Shaping a nanobody against a bacterial DjlA N-terminal domain

Acidic side chains are awkward to cover: a binder that strips away their water must offer hydrogen bonds or positive charge in return. The helical site on this bacterial co-chaperone DjlA N-terminal domain-containing protein mixed such groups with nonpolar surface. All structures and binding effects were computed, not measured.

Target: MTVNNLTPLELVTHLFSCLQISDNQIDWEEKEVWADTLSALFPDHTPDRAQEILQSAYQTILPMDNFGRKNHLIAICKKLKDHYSKEELQNELAPKITELINADGMVLTAEVDSATIVAEKLGITIDISEN

Starting nanobody: QVQLVESGGGLVQAGGSLRLSCAASGSSVSDYHMGWYRQAPGKQRELVATILRGGIIGYADSVKGRFTISRDNAKNTVYLQMNSLKPEDTAVYYCRHARYSGGGKDEYWGQGTQVTVSS

Numbering ran sequentially along each chain, without an antibody scheme. Each mutant was compared with the parent, the best design up to that point.

Initially, the binder's Leu47, Thr50 and Leu52 rested against target Trp28, and its Ile56 against target Trp34, Pro47 and Ala50. Binder His33, Arg53, Arg96 and Tyr100 engaged the target's acidic Glu32 and Asp36.

The replacement p.Gly102Asp altered a CDR3 glycine whose backbone hydrogen-bonded to target Glu99. The binder bearing it was predicted to underperform the parent. No reliable pose emerged, perhaps because the added carboxylate was repelled by nearby target acids or the loop needed glycine's flexibility.

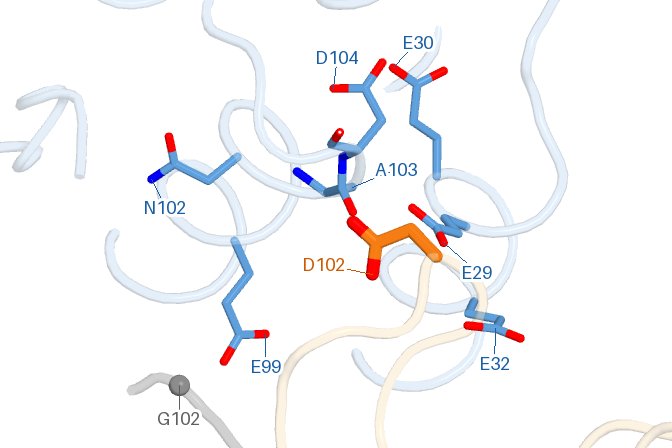
The p.Gly102Asp mutant overlaid on the parent's pose near target Glu29, Glu32 and Glu99, with the old side chain gray, the new orange and target residues blue. Throughout, dashed lines are the polar contacts of just the one model drawn; the description keeps to bonds found in a majority of the models.

Nearby, p.Gly104Ser changed a residue with no stable target contact. Predicted binding held steady, and the parent was retained. Serine also stayed clear of the target, while binder Tyr100 lost its hydrogen bond to target Glu32 and gained contact with target Ala103.

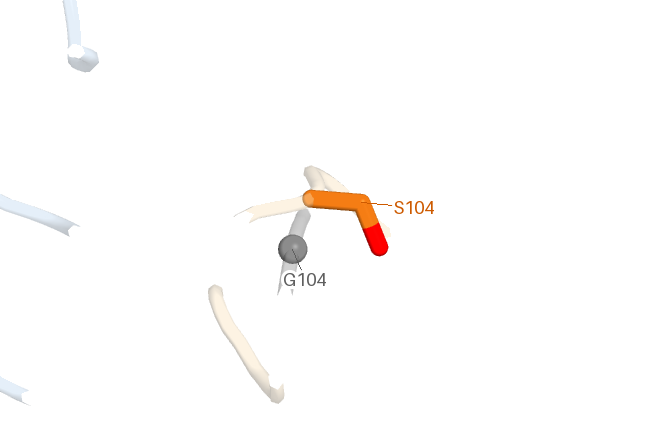
The p.Gly104Ser site, with no target residue close enough to draw.

The next mutant combined p.Gly58Ile, p.Lys105Leu and p.Glu107Ala. In CDR2, Gly58 had grazed target Trp28; in CDR3, Lys105 had formed a salt bridge with target Glu29, and Glu107 had no lasting contact. The modelled complex was likely tighter, and this mutant became the parent. Ile58 packed against target Trp28 and Lys31, and binder Tyr37 also reached Trp28. Leu105 gave up the salt bridge and only brushed target Glu32, while Ala107 stayed clear. Covering the tryptophan's ring plausibly helped, although the three replacements were not separated here.

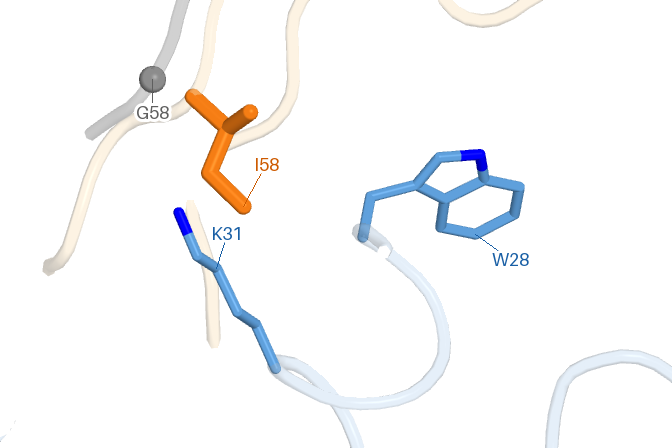
The p.Gly58Ile replacement beside target Trp28 and Lys31.

In CDR3, p.Arg99Val replaced an arginine that lightly touched target Asp36. Predicted affinity fell relative to the parent. Valine made equally marginal contact, so the cost may have come from removing positive charge near an acidic surface.

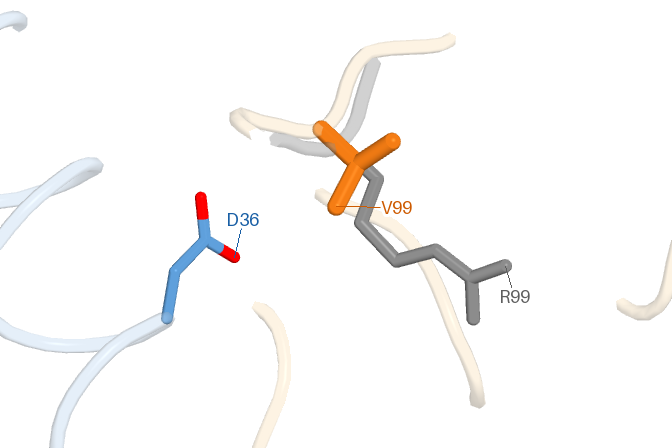
The p.Arg99Val replacement beside target Asp36.

Another mutant carried p.Gly55Gln, p.Tyr100Thr and p.Leu105Tyr. Gly55 and Leu105 had skimmed target Pro47 and Glu32, respectively, whereas Tyr100 had packed against target Asp36 and Glu99, its backbone bonding to Asp36. Modelling suggested a large loss of affinity. No dependable pose was found; losing the broad aromatic ring was a plausible but unisolated cause.

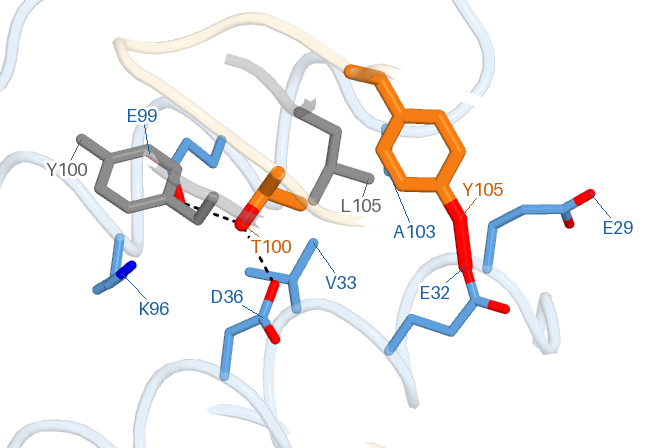
The p.Tyr100Thr and p.Leu105Tyr replacements near target Glu32, Asp36 and Glu99.

The pair p.Val29Ile and p.Ile57Tyr changed CDR1 and CDR2 residues that made no steady contact with the target. The binder bearing both was predicted to outperform the parent and took its place. Neither new side chain engaged the target, so the contacts left the gain unexplained.

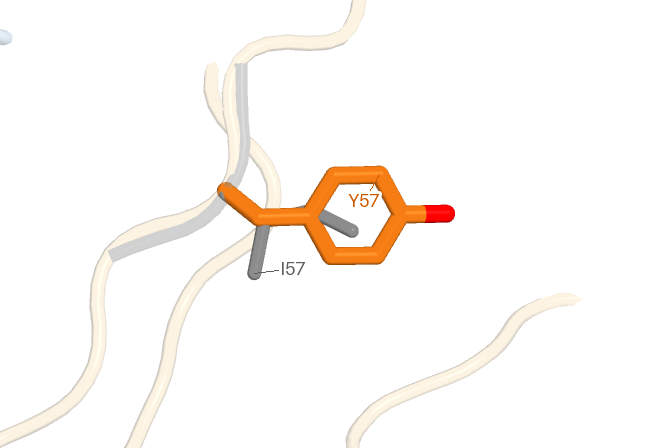
The p.Ile57Tyr site, with no target residue within drawing range.

In CDR1, p.Ser30Ile replaced another residue lacking a stable contact. Computed binding improved, making this the new parent. Ile30 stayed off the target, and binder His33 lost a hydrogen bond to the backbone of target Glu32. An indirect effect on loop shape was possible, but no contact accounted for the benefit.

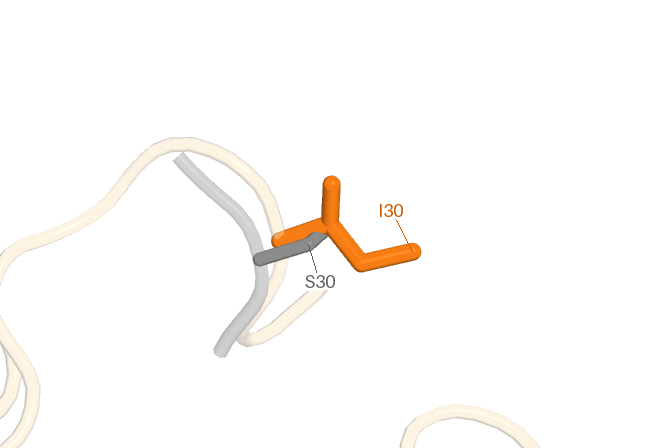
The p.Ser30Ile site, with no target residue near enough to show.

The replacements p.Arg53Asn, p.Arg96Tyr and p.Tyr100Asn came together. Arg53 in CDR2 had formed a salt bridge with target Asp36 and contacted target Ser39, while Arg96 in CDR3 had paired with target Glu32. Tyr100 had spanned target Glu32, Val33, Asp36 and Glu99. The complex was predicted to be far looser than the parent's. It had no convincing pose, probably reflecting the joint loss of charge pairing and aromatic packing.

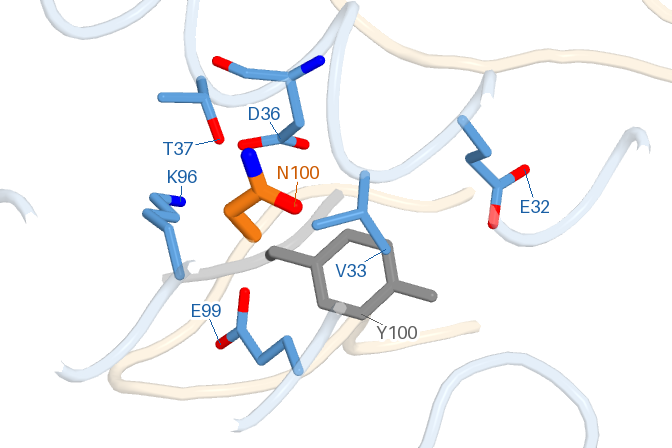
The p.Tyr100Asn replacement overlaid on the parent's pose near target Glu32, Val33, Asp36 and Glu99.

Next, p.His33Leu and p.Arg53Ser replaced two partners of target Asp36: the hydrogen-bonding CDR1 histidine, which also lay against target Glu32, and the salt-bridging arginine. Predicted affinity dropped sharply below the parent's. The binder could not be placed reliably. Leucine cannot hydrogen-bond through its side chain, and serine is short and neutral, so the aspartate was probably left poorly matched.

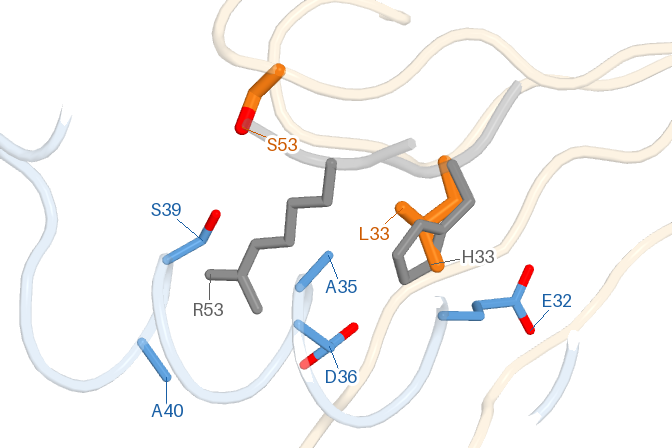
The p.His33Leu and p.Arg53Ser replacements overlaid on the parent's pose near target Glu32, Asp36 and Ser39.

In CDR3, p.Gly103Val was paired with p.Gly104Ser. Gly103 had grazed target Glu99, and in this parent the backbone of Gly104 hydrogen-bonded to it. Modelling suggested that the binder lost affinity. Both new residues merely brushed Glu99. Serine had been tolerated earlier, so either the branched valine or the loop's altered contacts may have made the difference.

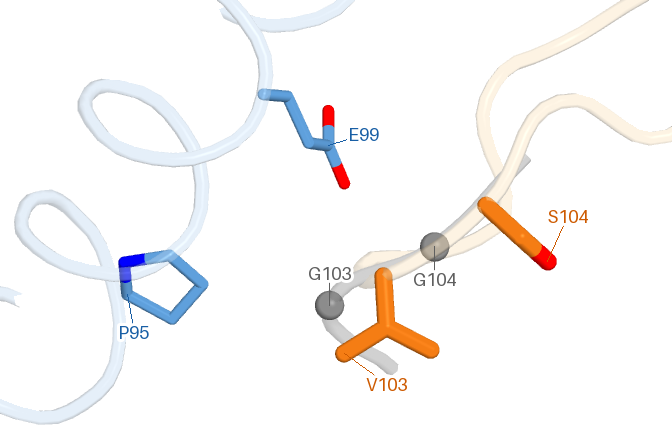
The p.Gly103Val and p.Gly104Ser replacements near target Pro95 and Glu99.

A further mutant joined p.Ser28Thr, p.Tyr57Ile and p.Leu105Lys. Of the old residues, only Leu105 had touched the target, lightly at Glu32. This binder was predicted to underperform the parent by a wide margin. Thr28 and Ile57 made no steady contact, and Lys105 grazed target Glu29 and Ala103 without restoring the salt bridge. Two replacements reversed earlier adopted ones, but the contacts did not single out a cause.

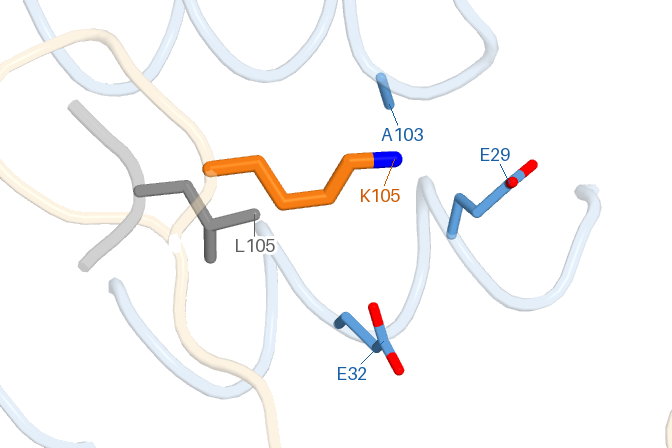
The p.Leu105Lys replacement near target Glu29, Glu32 and Ala103.

The pair p.Gly54Asn and p.Gly103Asp replaced a CDR2 glycine skimming target Ser39, His45 and Pro47, and the CDR3 glycine beside target Glu99. Computed binding deteriorated greatly versus the parent. Asn54 packed against target Ala35 and His45, but binder Ile56 left target Pro47, and Asp103 held no contact. Crowding in CDR2 or charge repulsion in CDR3 could have outweighed the new packing.

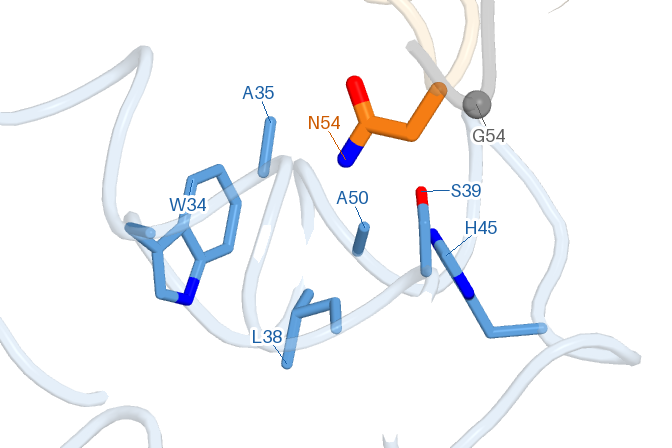
The p.Gly54Asn replacement near target Ala35, Ser39 and His45.

On its own, p.Ile58Ala shortened the side chain covering target Trp28 and Lys31. The modelled complex was likely much looser than the parent's. Alanine still reached Trp28 but not Lys31, and binder Tyr37 also came off Trp28. This single replacement supported the inference that nonpolar bulk at position 58 mattered.

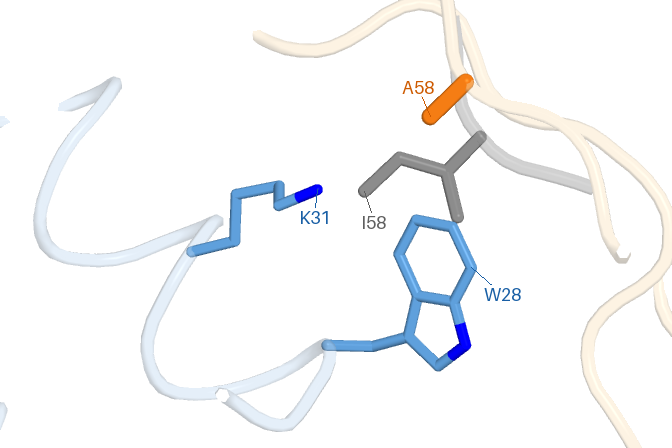
The p.Ile58Ala replacement beside target Trp28 and Lys31.

Next came p.Asp31Gly with p.Gly102Ser. Asp31 in CDR1 had lightly touched target Ser39, while Gly102 no longer had a stable contact. Predicted affinity declined relative to the parent. Neither new residue engaged the target, and binder Arg53 and Tyr100 lost hydrogen bonds to target Ser39 and Glu32, respectively. Altered loop conformations were a possible explanation.

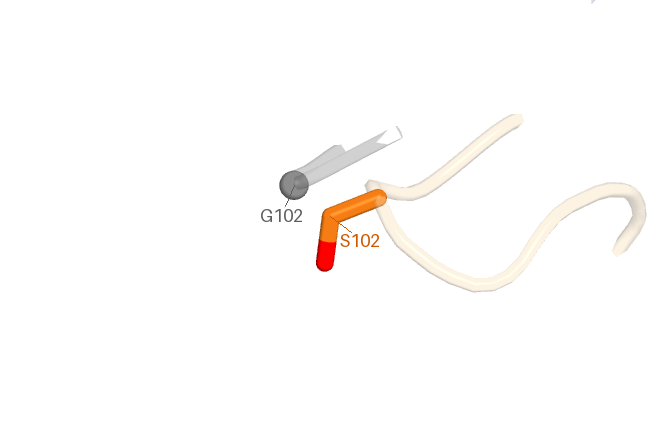
The p.Gly102Ser site, with no target residue close enough to draw.

Together, p.Ile58Val, p.Arg96Ser and p.Gly103Asn replaced residues that had covered target Trp28 and Lys31, paired with target Glu32, and brushed target Glu99, respectively. Modelling suggested a severe loss of affinity. No trustworthy pose resulted. Reduced packing and the missing positive charge could both have contributed.

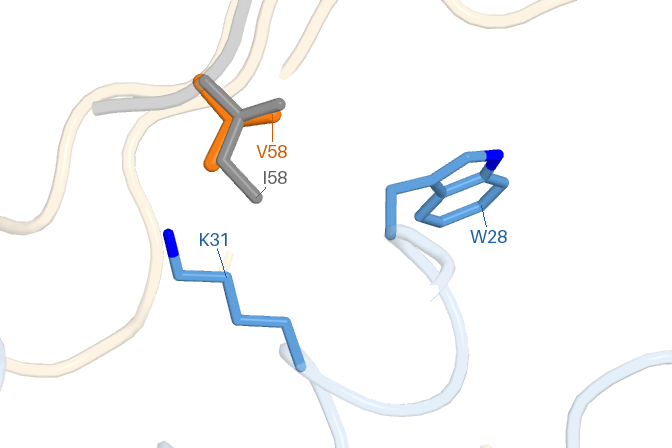
The p.Ile58Val replacement overlaid on the parent's pose beside target Trp28 and Lys31.

The pair p.Arg53Lys and p.Tyr100Arg changed the arginine bound to target Asp36 and Ser39 and the tyrosine lying across target Glu32, Val33, Asp36 and Glu99. This binder was predicted to fall far short of the parent. Arg100 formed a salt bridge with Glu32, but neither new residue held Asp36, and Lys53 only packed against Ser39. Positive charge apparently could not substitute for the original shapes and hydrogen-bonding geometry.

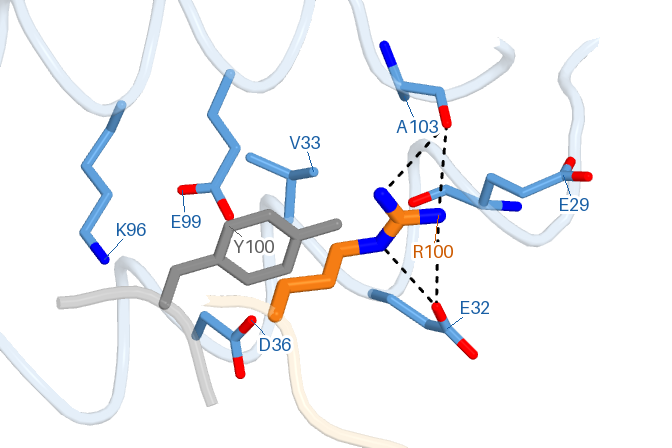
The p.Tyr100Arg replacement near target Glu29, Glu32, Val33, Asp36 and Glu99.

The best design overall carried p.Val29Ile, p.Ser30Ile, p.Ile57Tyr, p.Gly58Ile, p.Lys105Leu and p.Glu107Ala. Its predicted binding was far better than the starting nanobody's, with moderate confidence in the modelled interface.

Final nanobody: QVQLVESGGGLVQAGGSLRLSCAASGSSIIDYHMGWYRQAPGKQRELVATILRGGIYIYADSVKGRFTISRDNAKNTVYLQMNSLKPEDTAVYYCRHARYSGGGLDAYWGQGTQVTVSS

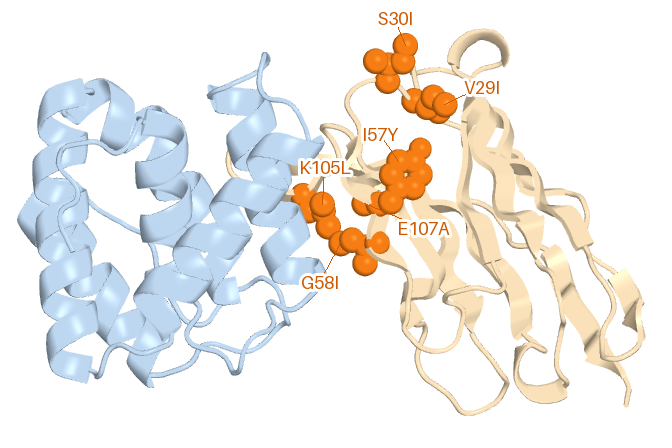
The whole final complex, with the target pale blue, the binder pale orange and side chains differing from the start as orange spheres.

The predictions favored nonpolar cover for target Trp28 and Lys31, supplied by binder Tyr37, Leu47, Leu52 and a bulky Ile58, with binder Ile56 against target Trp34 and Pro47. For the acids, they favored binder His33 and Arg53 at target Asp36, binder Arg96 at target Glu32, and an aromatic Tyr100 reaching across to target Glu99, although these were only changed in combinations. Binder Arg99 and the glycines at 102 to 104 were best retained, and Ile30 and the Ile29–Tyr57 pair were preferred despite lacking steady contacts. The predictions disfavored shrinking position 58, adding negative charge to the glycine-rich CDR3 segment, and trading away the partners of target Glu32 and Asp36, even for other basic residues.